# Mutating a nanobody against a high-potential iron-sulfur protein

The target was a high-potential iron-sulfur protein from Endozoicomonas, or possibly one domain of it.

Target sequence: MDRRKFMQLGMACSLIPLISLDSAAETAPTGEVEEDETQAKALNYVRKASDAKDNPKYKEGNTCNNCMFFEPTKNNGCTLFAGRRVEQGGWCAAWNPKPA

Starting nanobody, numbered sequentially along the chain: EVQLLESGGGEVQPGGSLRLSCAASGFISYESVSSWYRQAPGKQREWVSIILPNGFTAYAESVKGRFTISRDNAKNTLYLQMSSLRAEDTAVYYCARLLHYKEDNEKYYTYYWGQGTLVTVKP

Folding the sequences together gives this model.
Amino acid sequence: MDRRKFMQLGMACSLIPLISLDSAAETAPTGEVEEDETQAKALNYVRKASDAKDNPKYKEGNTCNNCMFFEPTKNNGCTLFAGRRVEQGGWCAAWNPKPA
Amino acid sequence: EVQLLESGGGEVQPGGSLRLSCAASGFISYESVSSWYRQAPGKQREWVSIILPNGFTAYAESVKGRFTISRDNAKNTLYLQMSSLRAEDTAVYYCARLLHYKEDNEKYYTYYWGQGTLVTVKP
């Protein structure tokens, strides 16, 4: 069940299976994204953008540092990875420019 | 108020197919980042698929080629087409939509989660 302990309430939880108890945003940036993780591999994440030169979606100059999902004020977190830290000089195939 | 409601879960035989839906209400759709996650009993929630505003999609290797994420912006609905289902796909499936907005010259990003829909693949 949920780590919030209320789903550990195995003695009283029979009436709440359909209630979303995790609706609040709670993510704190923890840990660094590793290139071999499932989502990182699926997004072709590399810690050094130059390693993506052969990726057809890569354009020189595009890095996490200028990506819309990068949050430098939150320990260099990336929202696509639930706020976990990425390399600012890295890149992934989900890169998008920051909105104006 | 943002509300996400998943549907389409159920019991299915191995090799079967299901289509999950996640209807969103309470906000204007701006082609947000949308994801599916799943959680089997006693396991950690794991990422399944993502679709970006520009149409880019990605999948966990374990579902690649069997699952297809899509959306219908006019209906503000996210889909997950699942085929060739296996016993290991049994889980509660959650949709998540990443929204952003500005307040006091700061951007806020938050995932909104649905309550989940159960998929059971019978052995």
């Amino acid at each position: 069940m949920d780590r919030r302990k209320f789903m550990q309430l195995g003695m009283a939880c029979s009436l709440i299976p359909l209630i979303s108890l995790d609706s609040a945003a709670e993510t704190a940036p923890t840990g660094e994204v590793e290139e071999d993780e499932t989502q990182a591999k699926a997004l072709n994440y590399v810690r050094k953008a130059s390693d993506a030169k052969d990726n057809p979606k890569y354009k020189e100059g595009n890095t996490c540092n200028n990506c819309m999902f990068f949050e430098p004020t939150k320990n260099n977190g990336c929202t696509l990875f639930a706020g976990r830290r990425v390399e600012q000089g890295g890149w992934c195939a989900a890169w998008n420019p920051k909105p104006a | 108020e943002v509300q996400l409601l998943e549907s389409g879960g159920g019991e299915v035989q191995p090799g079967g197919s299901l289509r999950l839906s996640c209807a969103a209400s309470g906000f204007i759709s701006y082609e947000s980042v949308s994801s599916w996650y799943r959680q089997a009993p006693g396991k950690q929630r794991e990422w399944v698929s993502i679709i970006l505003p520009n149409g880019f999609t990605a999948y966990a290797e374990s579902v690649k080629g069997r699952f297809t994420i899509s959306r219908d912006n006019a209906k503000n609905t996210l889909y997950l087409q699942m085929s060739s289902l296996r016993a290991e796909d049994t889980a509660v499936y959650y949709c998540a939509r990443l929204l952003h907005y500005k307040e006091d010259n700061e951007k806020y990003y938050t995932y909104y989660w649905g309550q989940g829909t159960l998929v059971t693949v019978k052995p």

All structures and effects on binding described here came from calculation, and none from experiment.

1. The first mutant combined Y109L and T110I in CDR3, and the predicted effect was neutral. The binder's Tyr109 had rested against target Thr79, whereas leucine only grazed target Glu71 and Lys74 in a shifted pose. Position 110 made no lasting contact with either side chain. The starting design remained the incumbent, the best so far and the base for further mutations.

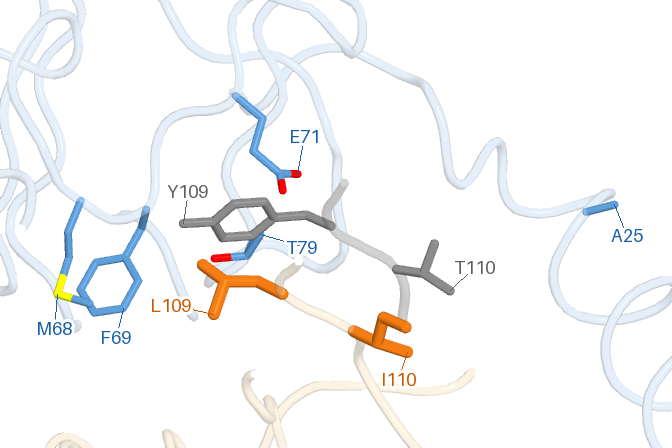
Y109L and T110I near target Met68, Phe69, Glu71 and Thr79, with old side chains in gray, new ones in orange and target residues in blue. Dashes in these pictures mark polar contacts in a single prediction; the discussion ignores those that don't recur across predictions.

2. Y109I, made alone, also left the prediction about where it was. The binder moved, and isoleucine kept the contact with target Thr79 while reaching Glu71 as well. At this stage, a branched hydrocarbon could apparently stand in for the aromatic ring, but it offered no advantage and was not kept.

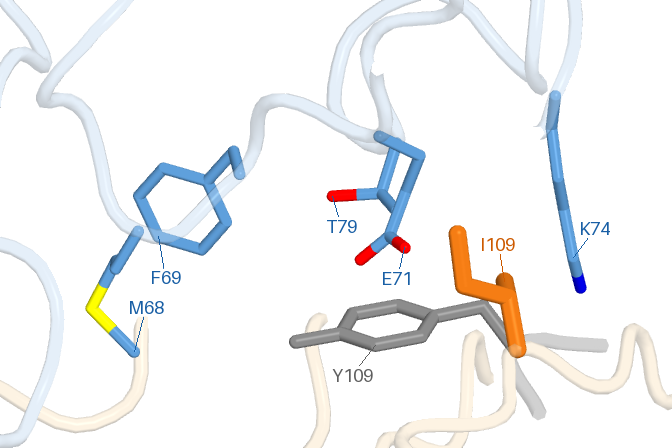
Y109I with target Met68, Phe69, Glu71, Lys74 and Thr79.

3. N54V and Y59A in CDR2, together with Y109L and Y111W in CDR3, were disfavored by the calculation. Apart from Tyr109 on target Thr79, the original residues had made only glancing contacts: Asn54 with target Asn96, Tyr59 with target Ala42, and Tyr111 with target Thr79 and Leu80. The mutant could not be placed reliably on the target, and the loss could not be traced to any one mutation.

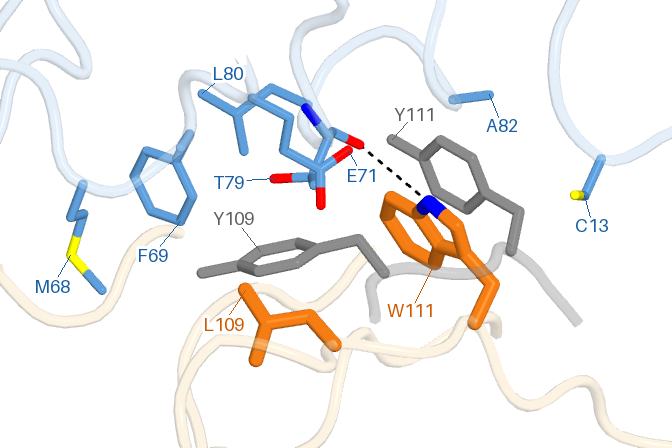
Y111W and Y109L near target Glu71, Thr79, Leu80 and Ala82.

4. For the CDR2 pair N54H and F56Y, the predicted effect was negative. The binder's Phe56 had lain on a nonpolar patch formed by target Leu43, Ala93 and Ala94, while Asn54 brushed target Asn96. Tyrosine adds a hydroxyl that may be costly to bury on such a patch. With histidine arriving too and no dependable model of the complex, that explanation stayed tentative.

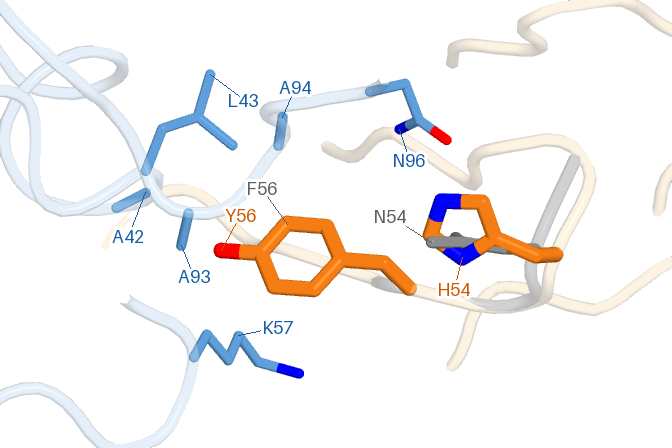
F56Y and N54H laid onto the incumbent's pose, beside target Leu43, Ala93, Ala94 and Asn96.

5. The calculation disfavored A58V in CDR2 combined with K107V in CDR3. The binder's Ala58 had sat against target Ala42, and Lys107 had only skimmed target Pro99. Alanines in contact allow two backbones to approach closely, so valine may have been too bulky, although the mutant's position was too uncertain to show a clash.

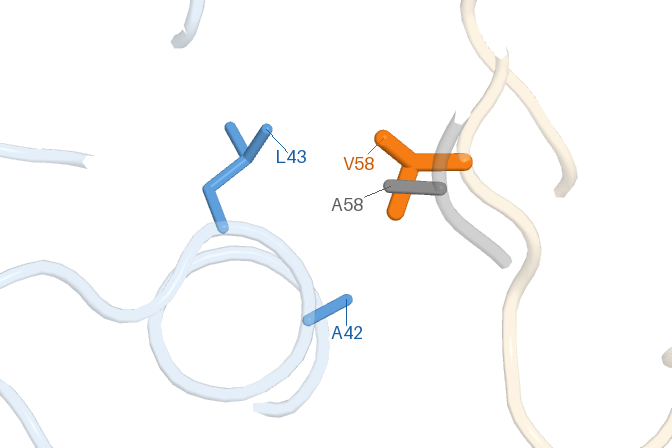
A58V with target Ala42 and Leu43.

6. Pairing V33I in CDR1 with K107V made no appreciable difference to the prediction. Binder residue 33 kept its contact with target Leu80 but exchanged Phe69 for Thr79, and Val107 settled against target Glu71 and Lys74. The shifted pose also brought binder Leu52 onto target Leu80, binder His100 onto target Thr79, and binder Glu106 into a salt bridge with target Lys74. These additions did not displace the incumbent. Tolerance of K107V here did suggest that A58V had been the trouble in the previous mutant.

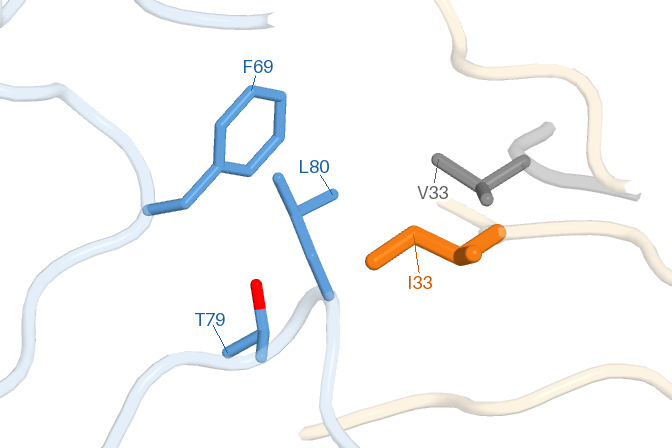
V33I with target Phe69, Thr79 and Leu80.

7. A58I with T110W had a strongly negative predicted effect. Binder Thr110 had no stable partner on the target, whereas Ala58 met target Ala42 directly. No trustworthy pose emerged. The result fitted the idea that position 58 had little room for a branched side chain, though the large tryptophan could also have contributed.

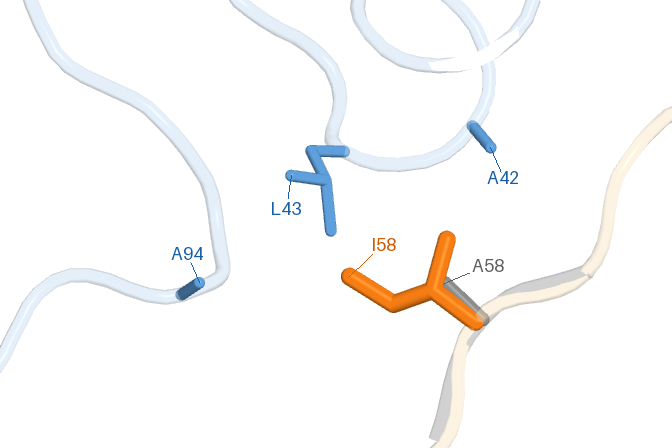
A58I laid onto the incumbent's pose, near target Ala42, Leu43 and Ala94.

8. P53L, a single mutation in CDR2, was favored by the calculation and gave a new incumbent. Neither proline nor leucine held a steady contact with the target, but the binder resettled, bringing its Leu52 against target Leu80 and its Tyr109 against target Glu71. Proline restricts the backbone, so replacing it may have let the loop present its neighbors better. The benefit belonged to this mutation, but appeared to be indirect.

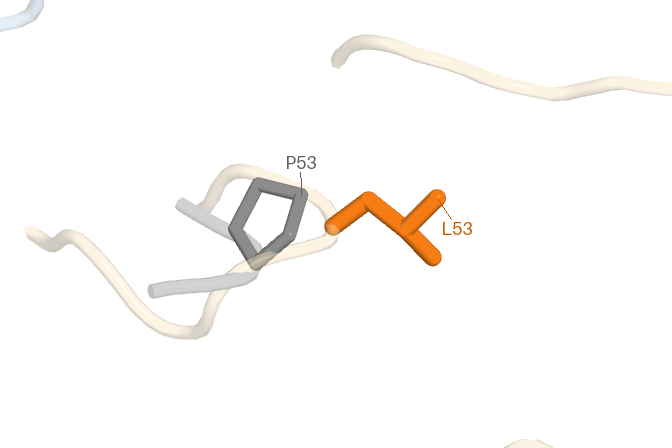
P53L, with no target residue close enough to be drawn.

9. The CDR3 mutations H100R, D104G, Y109L and Y111T were heavily disfavored as a group. In the incumbent, Tyr109 leaned on target Glu71 and Lys74, while Tyr111 lay against target Ala82 and hydrogen-bonded to its backbone. Binder His100 and Asp104 made no persistent contact. Shortening both tyrosines may have removed useful surface, and glycine may have loosened the loop, but the mutant had no reliable placement in which to check either idea.

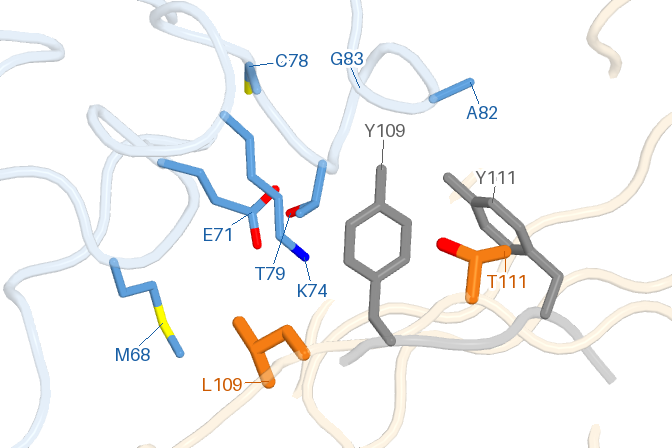
Y109L and Y111T near target Glu71, Lys74, Thr79 and Ala82.

10. The predicted effect was positive for a mutant carrying E31I in CDR1, N54G in CDR2, and E106Y and T110E in CDR3. Binder Glu106 had lacked a steady partner, but in the adjusted pose Tyr106 lay against target Met68, Lys98 and Pro99. An aromatic ring suits that site, since methionine, proline and the stem of lysine all offer nonpolar surface. Gly54 gave up the asparagine's hydrogen bond to target Asn96, and positions 31 and 110 stayed out of regular contact. Tyr106 was the most visible gain, though it was not tested alone. All four mutations entered the incumbent.

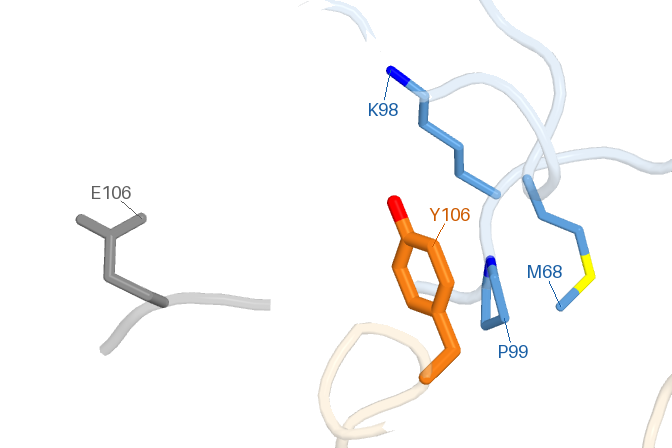
E106Y with target Met68, Lys98 and Pro99, the old binder laid onto the new pose.

11. Y109L and Y111T, now without other changes, had a large negative effect in the calculation. Binder Tyr109 had been hydrogen-bonding to target Glu71 and resting on both Glu71 and Thr79, while Tyr111 covered target Ala82. Neither replacement held onto the target, and as the binder moved, its framework residue Trp47 lost contact with target Thr38. Leucine has no hydroxyl to offer a carboxylate and threonine has little reach, which plausibly explained why this stretch of CDR3 came away.

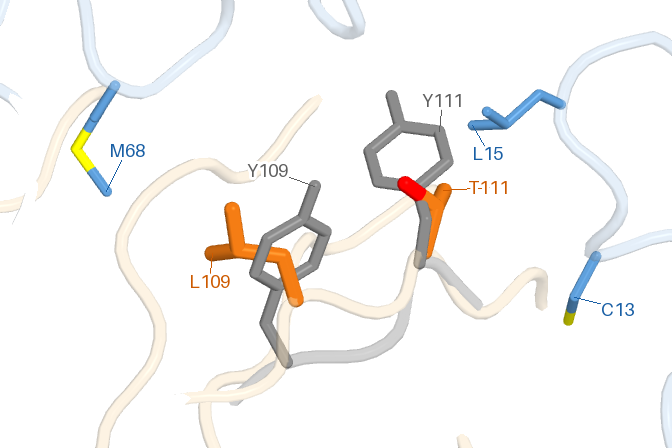
Y109L and Y111T with target Cys13, Leu15 and Met68, the old binder laid onto the new pose.

12. L52D in CDR2 and L98I in CDR3 were strongly disfavored. Binder Leu52 had nestled against target Phe69 and Ala94, and Leu98 against target Thr79. The calculation found no convincing arrangement for the mutant. Aspartate was the likelier culprit, because stripping water from a charge to press it against a hydrophobic surface is expensive, but the altered branching at position 98 could not be excluded.

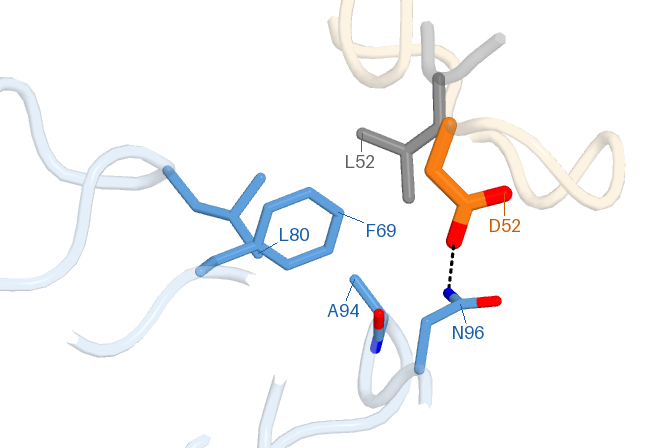
L52D with target Phe69, Leu80, Ala94 and Asn96.

13. The calculation favored L52V with Y111R, and both were carried forward. Valine kept binder position 52 hydrophobic, retaining target Phe69 and Ala94 and adding Leu80. Arg111 preserved the contact with target Ala82 and formed a hydrogen bond to the backbone of target Thr79, a good use of a long side chain tipped with donors. The accompanying shift put binder Leu53 against target Met68 and binder Phe56 against target Lys57. Either mutation, or both, could have supplied the gain.

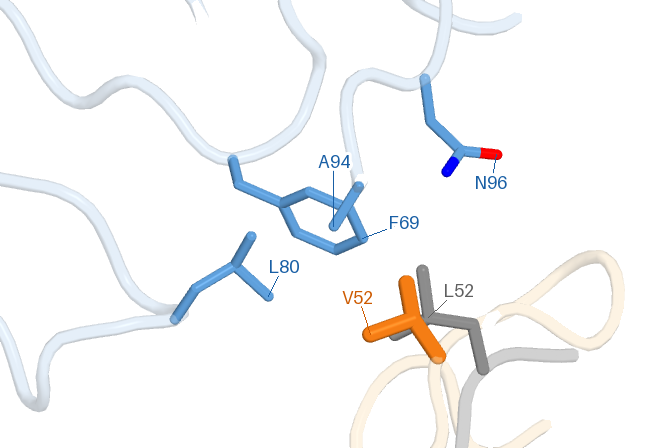
L52V with target Phe69, Leu80, Ala94 and Asn96.

14. S32L in CDR1 plus L98V gave a negative predicted effect. Little changed locally: binder residue 32 still only brushed target Met68 and Phe69, and residue 98 still met target Thr79. The pose moved, however. Binder Tyr109 gained a hydrogen bond to the backbone of target Met68, but Val52 left target Leu80, and Tyr106 left target Met68 and Lys98. Those losses elsewhere may have outweighed the new bond.

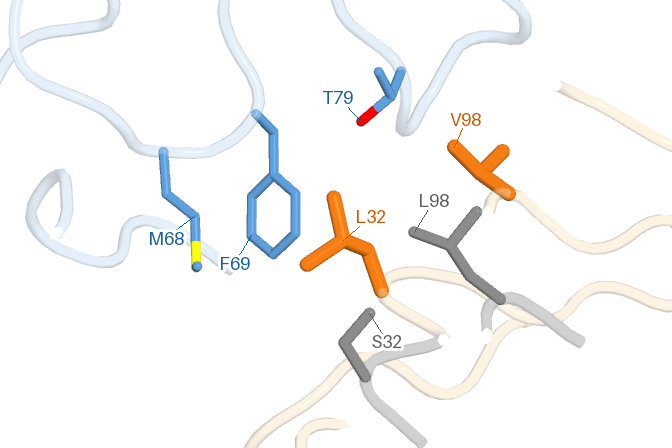
S32L and L98V with target Met68, Phe69 and Thr79.

15. A mutant with V33Y, V52Y, F56W and A58L was disfavored by a wide margin. Each mutation enlarged a binder residue already in contact. Val33 and Val52 had shared target Phe69 and Leu80, Phe56 had covered target Leu43, Lys57, Ala93 and Ala94, and Ala58 had faced target Ala42. The complex could no longer be modelled with confidence, probably because so much added bulk overfilled a closely fitting surface.

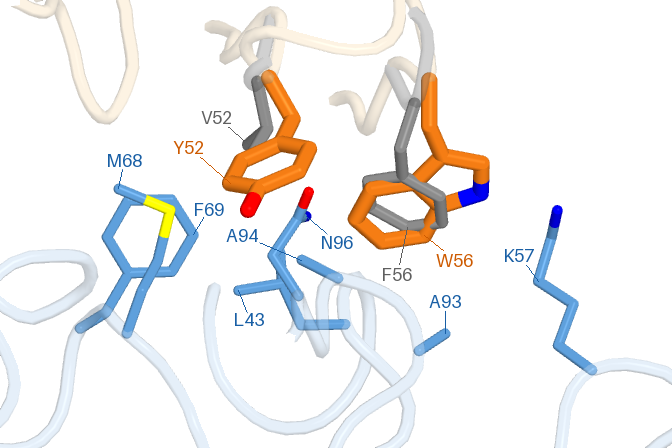
F56W and V52Y laid onto the incumbent's pose, near target Leu43, Phe69, Ala93 and Ala94.

16. On its own, H100R had a strongly negative predicted effect. The binder's histidine had made no steady contact, and arginine found one with target Pro99. In the altered pose, however, binder Ile50 parted from target Leu80, Leu98 from target Thr79, and Tyr106 from target Met68. The new contact seemed to come at the expense of established packing. This mutation might also have contributed to the result for mutant 9.

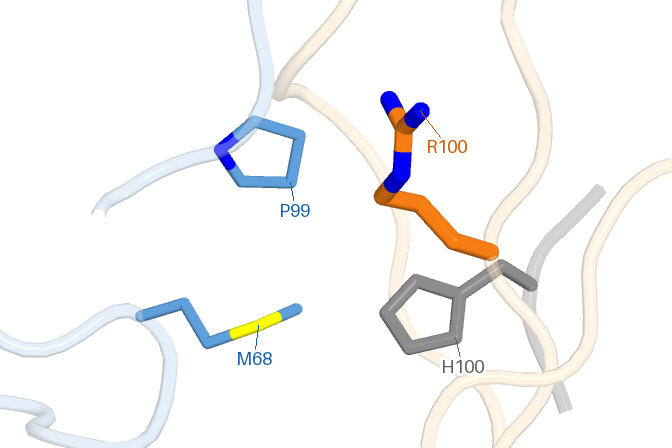
H100R with target Met68 and Pro99.

17. S32D, V33P, F56Y and L98I together were sharply disfavored, although the mutated sites showed little reason why. Asp32 lost the serine's faint contacts, but Pro33 still met target Phe69 and Leu80 and added Thr79, and Tyr56 and Ile98 kept their predecessors' partners. The larger change lay elsewhere in the shifted complex: binder Tyr106 came off target Met68, Lys98 and Pro99 entirely. A new contact between binder Tyr109 and target Lys74 apparently did not compensate.

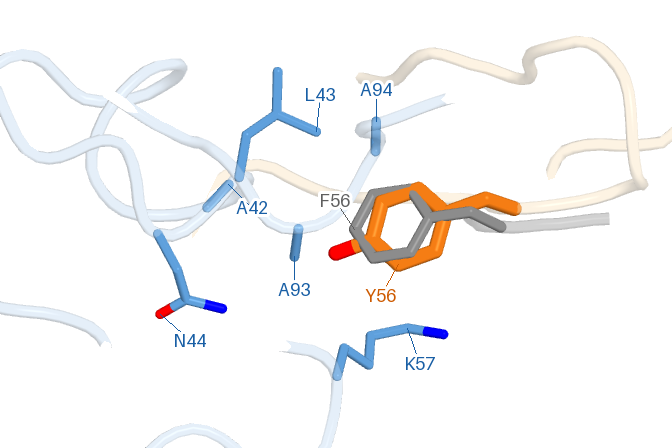
F56Y near target Leu43, Lys57, Ala93 and Ala94.

18. With G54E and Y109L, the predicted effect was negative. Binder position 54 had no regular partner before or after. Leu109 lost the tyrosine's hydrogen bond to target Glu71 and only skimmed target Met68, Glu71 and Thr79. As the binder moved, Leu53 gained target Phe69 and Asn96, and Leu98 also reached Phe69, but Val52 slipped off target Leu80 and Tyr106 off target Met68 and Lys98. Leucine had been tolerated at 109 in the starting design, so the tyrosine may have become more valuable once its hydrogen bond had formed.

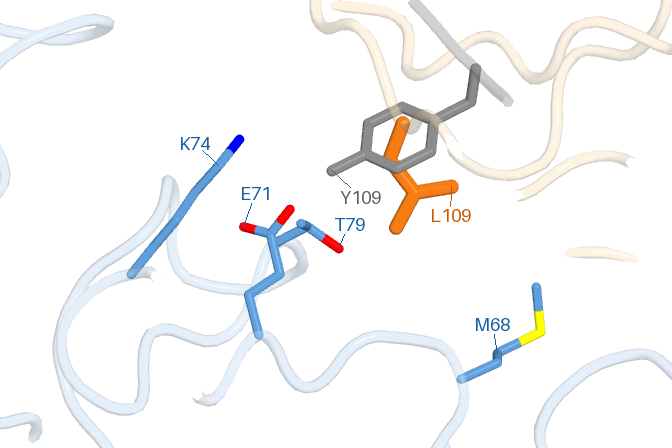
Y109L with target Met68, Glu71, Lys74 and Thr79.

19. G54E paired with K102S in CDR3 was favored, and this mutant became the incumbent. Neither position held a steady target contact before or after. Binder Leu53 moved from target Met68 to Phe69 and Asn96, while Arg111 lost its hydrogen bond to the backbone of target Thr79. These exchanges did not clearly explain the gain. The presence of Glu54 in a favored mutant did point toward Y109L as the liability in mutant 18.

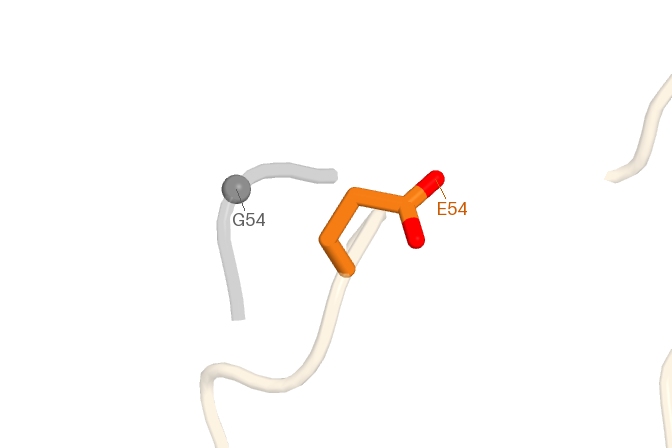
G54E, with no target residue near enough to be drawn.

That last incumbent was the best design overall, strongly favored over the start and with a confidently predicted interface. It carried E31I, L52V, P53L, N54E (by way of glycine), K102S, E106Y, T110E and Y111R.

Final sequence: EVQLLESGGGEVQPGGSLRLSCAASGFISYISVSSWYRQAPGKQREWVSIIVLEGFTAYAESVKGRFTISRDNAKNTLYLQMSSLRAEDTAVYYCARLLHYSEDNYKYYERYWGQGTLVTVKP

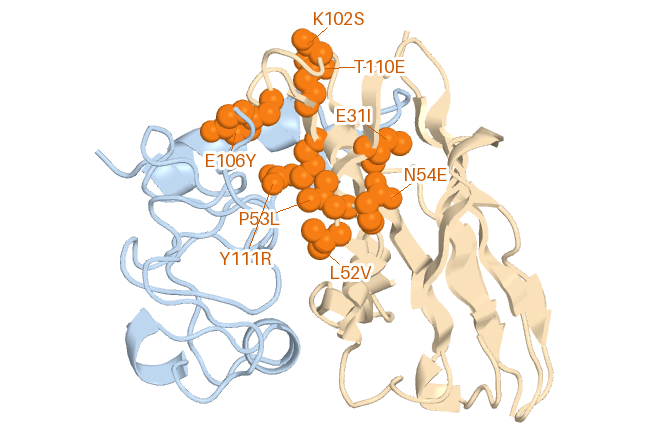
The whole final complex, with the target in pale blue, the binder in pale orange and side chains that differ from the start as orange spheres.

Against this target, the predictions favored a binder that covered target Phe69 and Leu80 with modestly sized, mostly aliphatic side chains. Ser32, Val33, Ile50, Val52 and Leu53 filled that role. Nearby, the binder's aromatic Trp47 lay on the target's helical residues Thr38, Gln39 and Ala42, its Phe56 covered target Leu43, Ala93 and Ala94, and its small Ala58 fitted against target Ala42.

In CDR3, the favored design had leucine at 98 on target Thr79 and an aromatic ring at 106 across target Met68, Lys98 and Pro99. It also had tyrosine at 109 to hydrogen-bond with target Glu71, and a long side chain at 111 to reach target Ala82.

The predictions argued most directly against arginine at 100. Evidence from combined mutations also weighed against a charge or a large ring at 52, anything bigger than alanine at 58, tyrosine or tryptophan at 56, valine or isoleucine at 98, and shortening 109 and 111 together. Several disfavored mutants gained new contacts while pulling the binder's Tyr106 partly or wholly off its site, so the calculations appeared to favor changes that left this packing and the hydrophobic center intact.